# Side-chain swaps in a minibinder against a winged helix-turn-helix protein

The target was a winged helix-turn-helix DNA-binding protein from Micrococcales, or one domain of it.

Target sequence: MSQTNREIADKIAAAIFRSGRSLNSVATESGIPRTTFQRKINGTTPWTVEELAAVGDVLGVKPSSFLPDRFALAEAS

Starting binder: SDEEYQAAYDRLKEAIEKEKDPEIKKILELLLKIFEKLKEKGKPKIAKIYAKHPEMAGFIIFELANNSDDPEIREIAAEALARLEAQQ

Backbone model:
């Protein structure tokens, strides 16, 4: 559980870094309070489905890119 | 908004009908039941996220099994998660 939180947080932090956006601007546009966003980025609080979708929309990336591969269901397409 | 939910529901139902692996099919059926329960409780947004990002299905199951406050949804998601983990 906490390992998953940290893996996701690391991937989101890297995506924010690549975007050139500040953490605060991404939190604001995602609708996540700044202190809550900080806890999630630090890996201490779990990310929700809605939060991943919101951050993905703000950054223009698929929210699945924030996930370790083990969450993929086996699908042909 | 009801149209968006129905489109999401139909997309998952179509995925279930097309799925050839009976174990994956069962996991998706449990997810459909979760979508129905969430809609009944006024929370259709997760289904809409699935429609836009169907590859999120595994994380949706994981997140609800671990973090849902609703015991009915948590129980269904826990069964789906156990089946998902058995596929690995």

Nothing was measured experimentally; all structures and effects described here are computational predictions.

## 1. K37→S + H53→I

In the starting binder, the first template, K37 in helix 2 had no steady target contact, while loop residue H53 rested on target P63. Predicted binding was reduced, and the swaps were dropped. Serine also stayed clear of the target and isoleucine still met the proline, so the contacts left the loss unexplained.

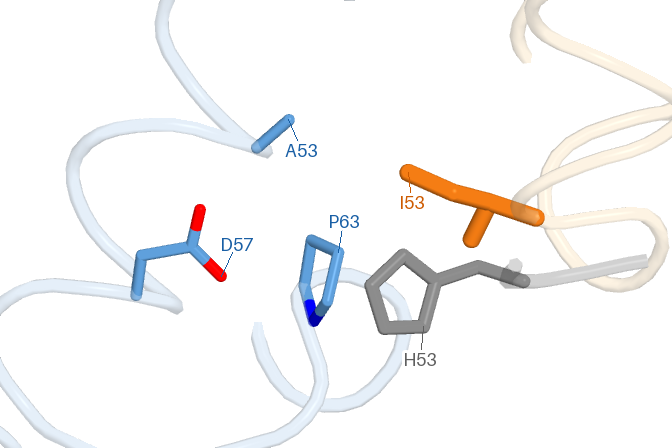
H53→I near target A53, D57 and P63, with the old side chain gray, the new one orange and target residues blue. Each close-up shows one of several predicted models, with close polar atoms joined by dashes; the text goes by what most predictions agree on, which may be fewer bonds.

## 2. I46→R + E55→N

The binder's I46 in helix 3 touched target V49, and its E55 in helix 4 touched target S64. Predicted affinity was essentially unchanged, so the template stayed. Arginine made no steady contact, but asparagine hydrogen-bonded to the serine, and binder I24 and L28 reached target L73. Gains and losses may have cancelled.

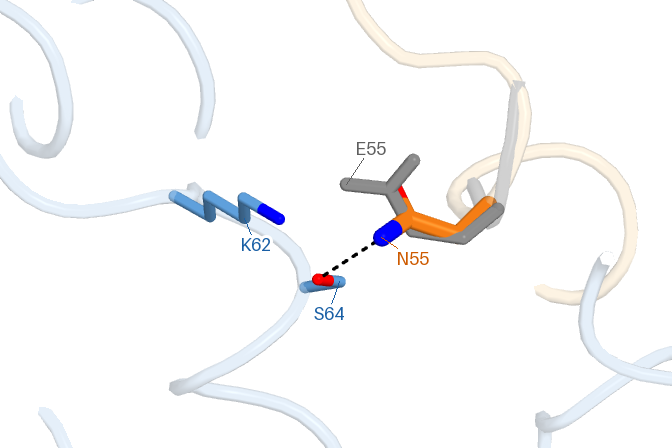
E55→N beside target K62 and S64.

## 3. I49→M + E63→M

Binder I49 in helix 3 lay against target V49, E50 and A53, and binder E63 in helix 4 against target T48 and V49. The swaps were predicted to destabilize the complex and were discarded. The methionines missed target A53 and T48, and binder K45, K52 and I60 also lost contacts, suggesting that the flexible replacements seated both helices less well.

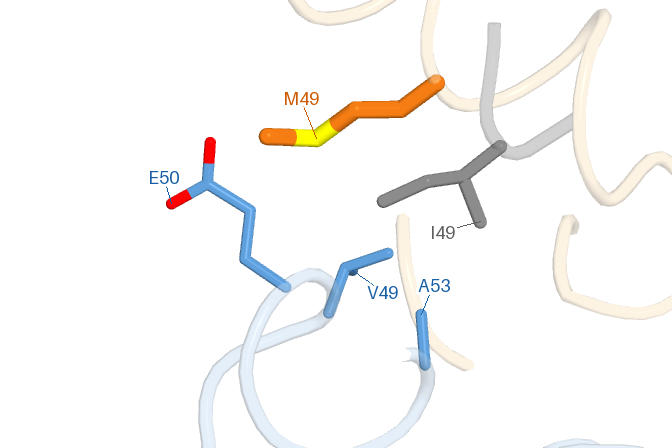
I49→M with target V49, E50 and A53.

## 4. K52→L + E63→V

Binder K52 in helix 3 formed a salt bridge with target D57, while binder E63 touched target T48 and V49. Predicted affinity fell sharply, and the template stood. Leucine found no steady partner, and valine retained only target V49. Removing either charged side chain could have been responsible.

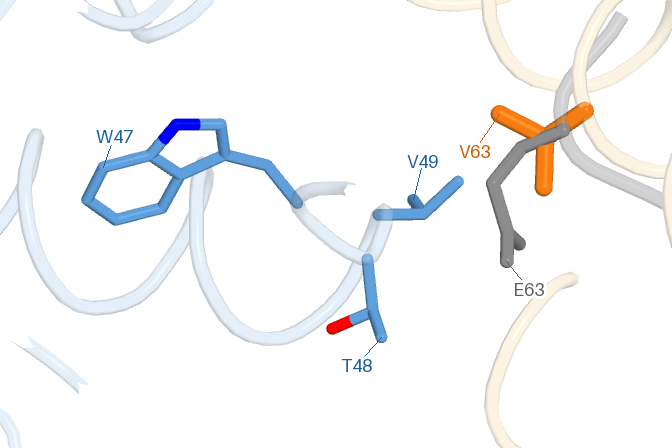
E63→V near target W47, T48 and V49.

## 5. I60→L + F62→T

On binder helix 4, I60 contacted target V49, and the F62 ring lay against target T4 and F71. This candidate was predicted to bind much more weakly and was set aside. Leucine preserved its contact, but threonine lost target T4, and binder N66 left target M1. Losing the broad aromatic surface seemed the likelier cause.

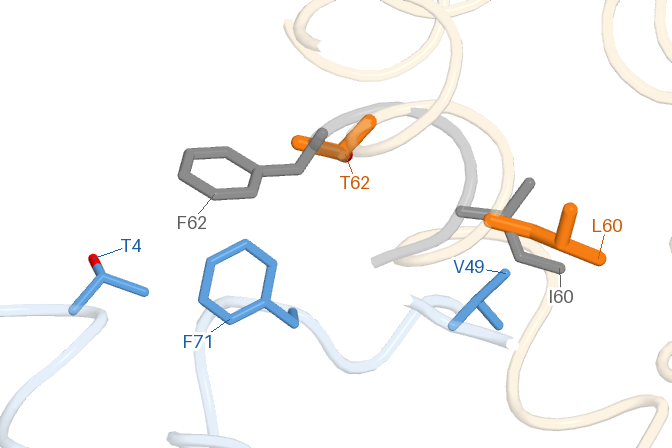
I60→L + F62→T with target T4, V49 and F71.

## 6. E19→M + I24→V

The binder's loop residue E19 and helix 2 residue I24 only grazed target A74. Predicted binding was improved, and this candidate became the template. Methionine now lay against target E75 and valine against target L73. Together they may have fitted the target's C-terminal tail more closely, although neither was tested alone.

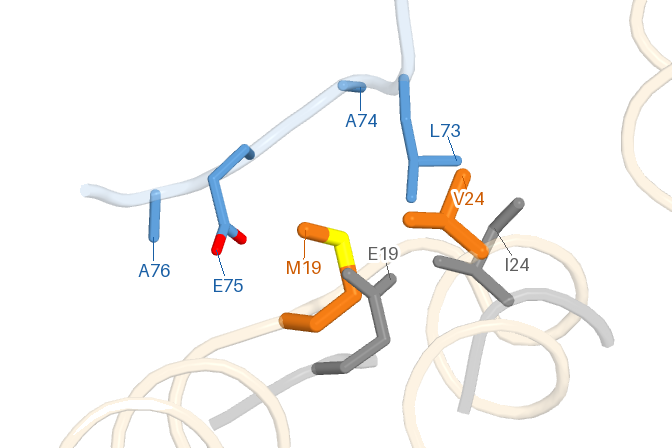
E19→M + I24→V along target L73, A74, E75 and A76.

## 7. K52→F + F62→L

Binder K52 paired with target D57, and binder F62 touched target T4 and F71. The swaps were predicted to destabilize the complex severely and were not kept. The new phenylalanine had no steady partner, leucine only brushed the target, and binder F59 lost target F71. Both the broken salt bridge and the weaker aromatic packing may have contributed.

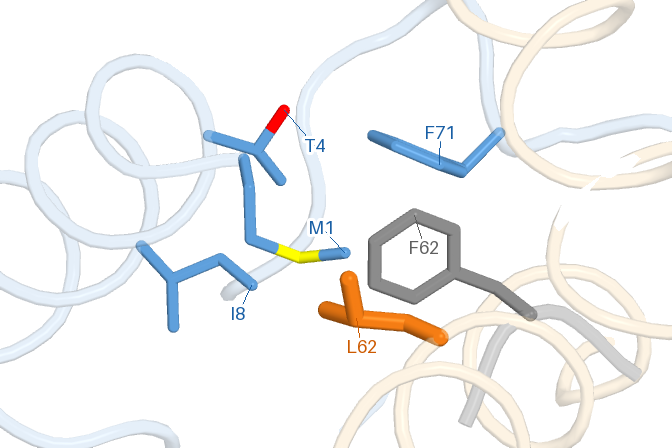
F62→L among target M1, T4, I8 and F71.

## 8. K45→V + F59→L

Binder K45 in helix 3 formed a salt bridge with target E50. Binder F59 in helix 4 occupied a hydrophobic patch of target I8, V49, L52, L67 and F71. Predicted affinity fell steeply, leaving the template in place. Valine touched the glutamate without pairing charges, leucine reached only target L52 and L67, and binder M56 also lost contacts. Leucine was probably too small to span the patch.

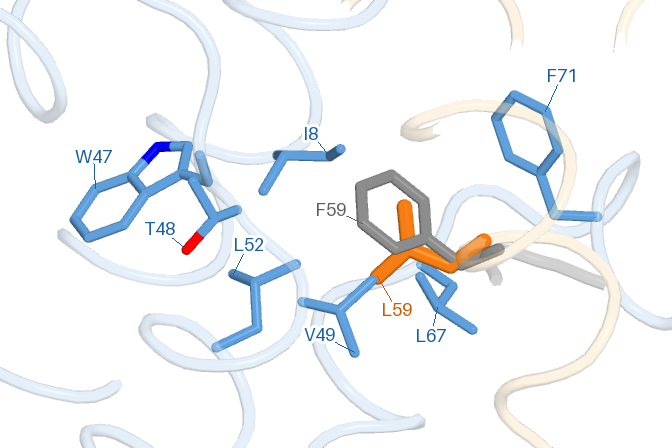
F59→L with target residues including I8, V49, L52, L67 and F71.

## 9. E55→Q + F59→I

Binder E55 rested on target S64, and binder F59 filled the hydrophobic patch. Predicted binding was greatly reduced, and both swaps were dropped. Glutamine made only glancing contacts, isoleucine kept just target L67 and F71, and binder M56 lost target S64 and L67. Hydrophobicity apparently could not substitute for the ring's size and shape.

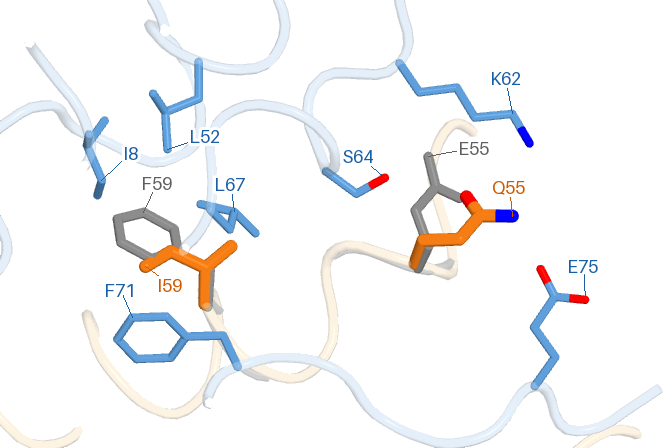
E55→Q + F59→I near target I8, L52, S64, L67 and F71.

## 10. I49→V + H53→I

Binder I49 covered target V49, E50 and A53, while binder H53 touched target P63. The candidate was predicted to bind more weakly and was discarded. The shorter valine reached only target V49, the new isoleucine left the proline, and the salt bridge to target D57 disappeared. Reduced coverage of this surface was a plausible cause.

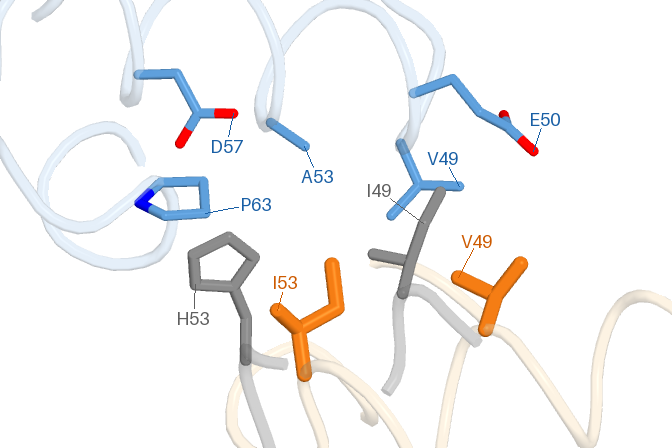
I49→V + H53→I facing target V49, E50, A53, D57 and P63.

## 11. E55→D + F62→Y

Binder E55 contacted target S64, and binder F62 contacted target T4 and F71. Predicted affinity rose, making this candidate the template. Aspartate added a hydrogen bond to the serine, while tyrosine preserved the ring's contacts. The shorter acid may have positioned its carboxylate better, though a similar bond in candidate 2 brought no net gain and tyrosine may have helped too.

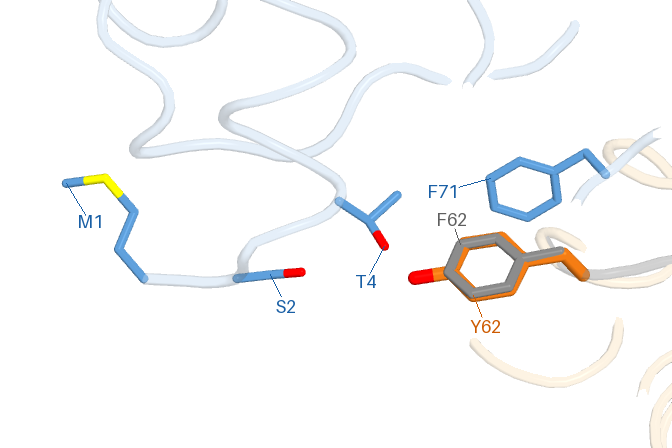
F62→Y beside target M1, S2, T4 and F71.

## 12. Y62→W + E63→L

Binder Y62 lay against target T4 and F71, and its neighbour E63 against target T48 and V49. Much weaker binding was predicted, so the template was retained. Tryptophan kept the ring's partners, but leucine only skimmed the target, and binder helix 3 lost contacts with target E50, A53 and D57. The bulkier ring or the loss of polarity may have shifted the binder.

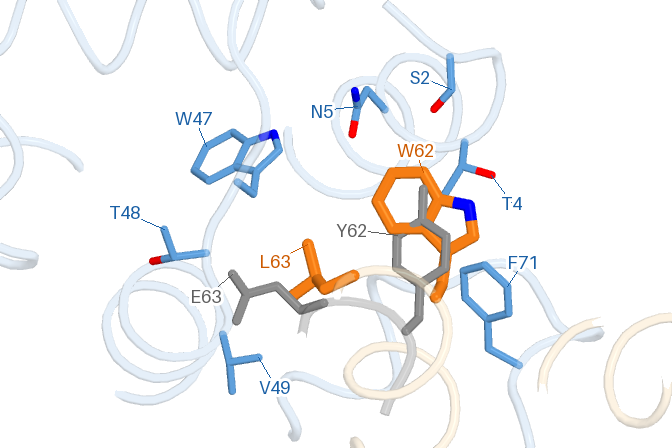
Y62→W + E63→L near target T4, W47, T48, V49 and F71.

## 13. D21→N + H53→D

In the binder's loops, D21 had no steady partner and H53 touched target P63. The swaps were predicted to stabilize the complex and entered the template. Aspartate nestled against target K62, P63 and S64, hydrogen-bonding to the serine's backbone and side chain. Asparagine merely brushed the tail, although binder Q87 gained contact with target L73 and a hydrogen bond to the target A74 backbone.

Meanwhile, binder K52 lost its salt bridge and binder D55 its hold on the serine. A short carboxylate that accepts hydrogen bonds from both backbone and hydroxyl may have helped outweigh those losses.

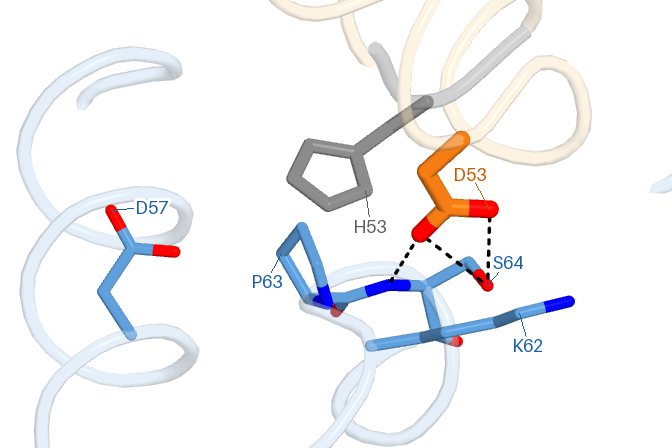
H53→D with target D57, K62, P63 and S64.

## 14. K20→Y + L84→I

Binder loop residue K20 had no steady contact, and binder L84 in helix 5 grazed target R70 through L73. Predicted binding was about the same, and the template remained. Isoleucine settled on target L73 as binder V24 and L28 left it, while tyrosine only brushed target E75. The tail contacts seemed to have been redistributed without net benefit.

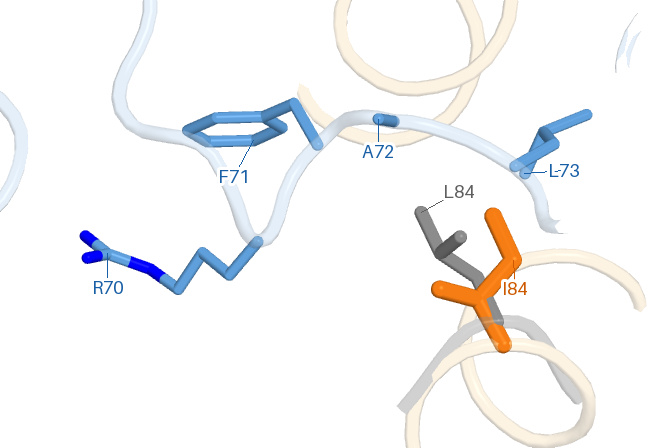
L84→I along target R70, F71, A72 and L73.

## 15. F59→L + Y62→F

Binder F59 spanned the hydrophobic patch, and binder Y62 met target T4 and F71. Predicted affinity fell markedly, and neither swap was kept. Leucine lost target I8 and L52, and phenylalanine lost target T4. Because earlier templates had carried phenylalanine at position 62, the smaller side chain at 59 was the stronger suspect.

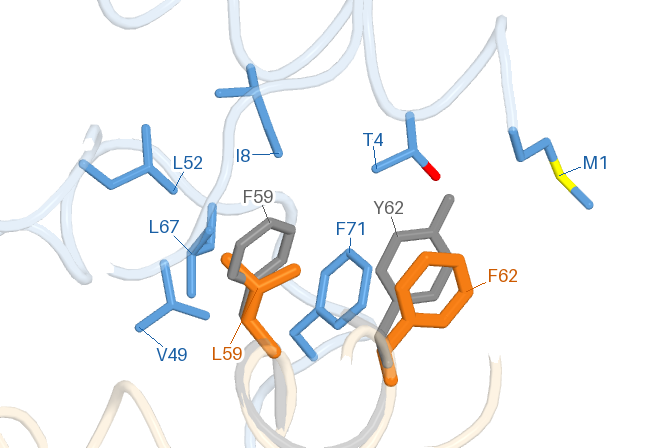
F59→L + Y62→F among target T4, I8, V49, L52, L67 and F71.

## 16. D55→E + F59→L

Binder D55 now only grazed target S64 and L67, while binder F59 still filled the patch. The pair was predicted to destabilize the complex greatly and was dropped. Glutamate hydrogen-bonded to target S64, but leucine held only target L52 and L67. The added bond apparently could not compensate for the missing ring.

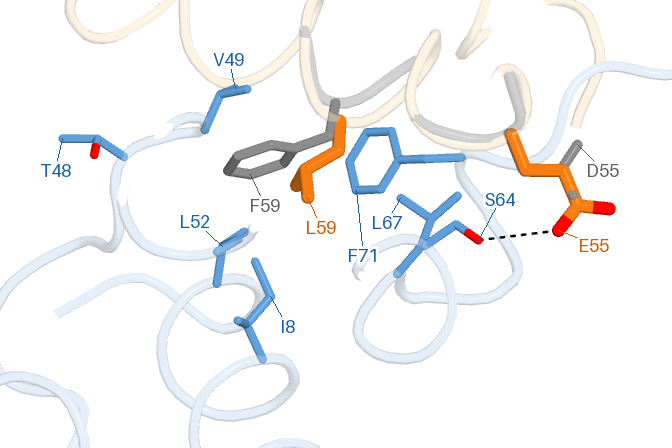
D55→E + F59→L near target I8, V49, L52, S64, L67 and F71.

## 17. K20→L + E63→P

Binder K20 lacked a steady partner, and binder E63 touched target T48 and V49. The candidate was predicted to bind far more weakly, so the template stood. Neither new residue engaged the target, binder Y62 lost target T4, and binder V24 and L28 lost target L73. Proline, which cannot donate a backbone hydrogen bond, probably distorted helix 4.

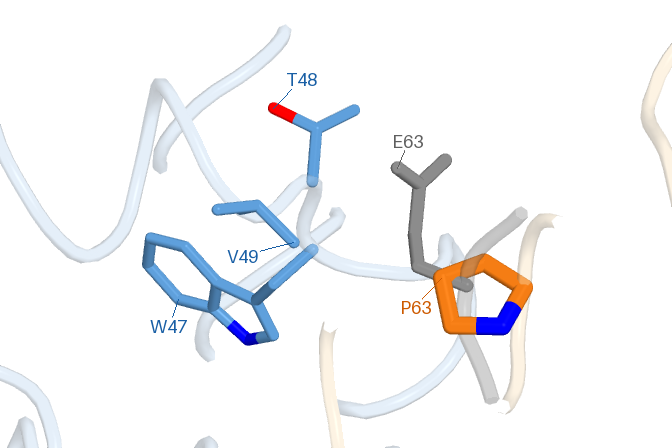
E63→P beside target W47, T48 and V49.

## 18. N21→D + E63→S

Binder N21 brushed target A74 and E75, while binder E63 rested on target T48 and V49. Predicted affinity held roughly steady, and the swaps were not adopted. Both new residues made only slight contact; binder V24 and L28 left the tail, while binder I46 reached target E50. Since every candidate with a nonpolar residue at 63 had fared worse, polarity there may have mattered more than packing.

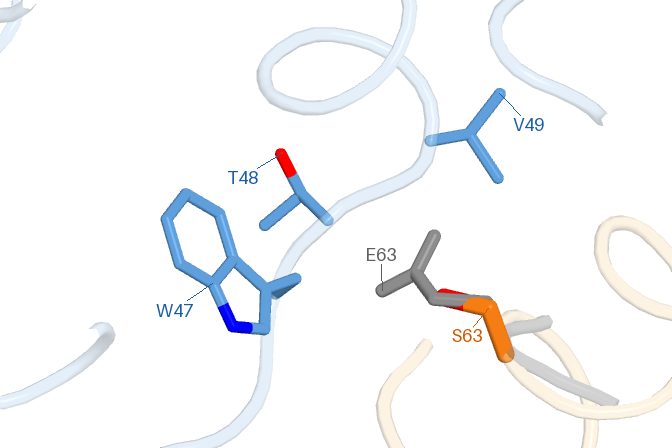
E63→S facing target W47, T48 and V49.

## The final design and the target's preferences

Candidate 13 was the best overall and was predicted to bind far more tightly than the starting design. It carried E19→M + D21→N + I24→V + H53→D + E55→D + F62→Y.

Final binder: SDEEYQAAYDRLKEAIEKMKNPEVKKILELLLKIFEKLKEKGKPKIAKIYAKDPDMAGFIIYELANNSDDPEIREIAAEALARLEAQQ

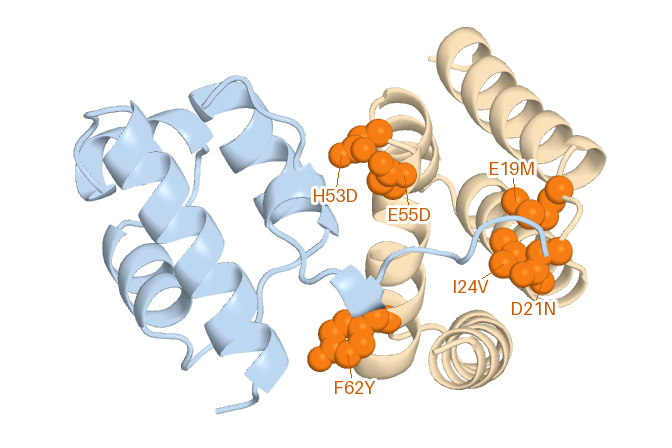
The final complex, with the target pale blue, the binder pale orange and side chains that differ from the start as orange spheres.

Because swaps came in pairs, preferences at single positions remained inferences. The predictions most consistently favored phenylalanine at binder position 59, spanning target I8, V49, L52, L67 and F71, with tyrosine or phenylalanine at 62 against target T4 and F71. Binder I49, M56 and I60 supplied the surrounding hydrophobic packing, and binder K45 lay against target E50.

At the edges, the predictions favored aspartate at binder position 53 for hydrogen bonding to target S64, a short polar residue at 55, and glutamate or serine at 63. Binder V24, I27, L28 and Q87 held the tail around target L73, whereas the salt bridge to target D57 was dispensable in the final design. The predictions disfavored smaller nonaromatic side chains at binder positions 59 and 62, methionine or valine at 49, isoleucine at 53, and hydrophobic residues at 52 or 63, as well as proline at 63.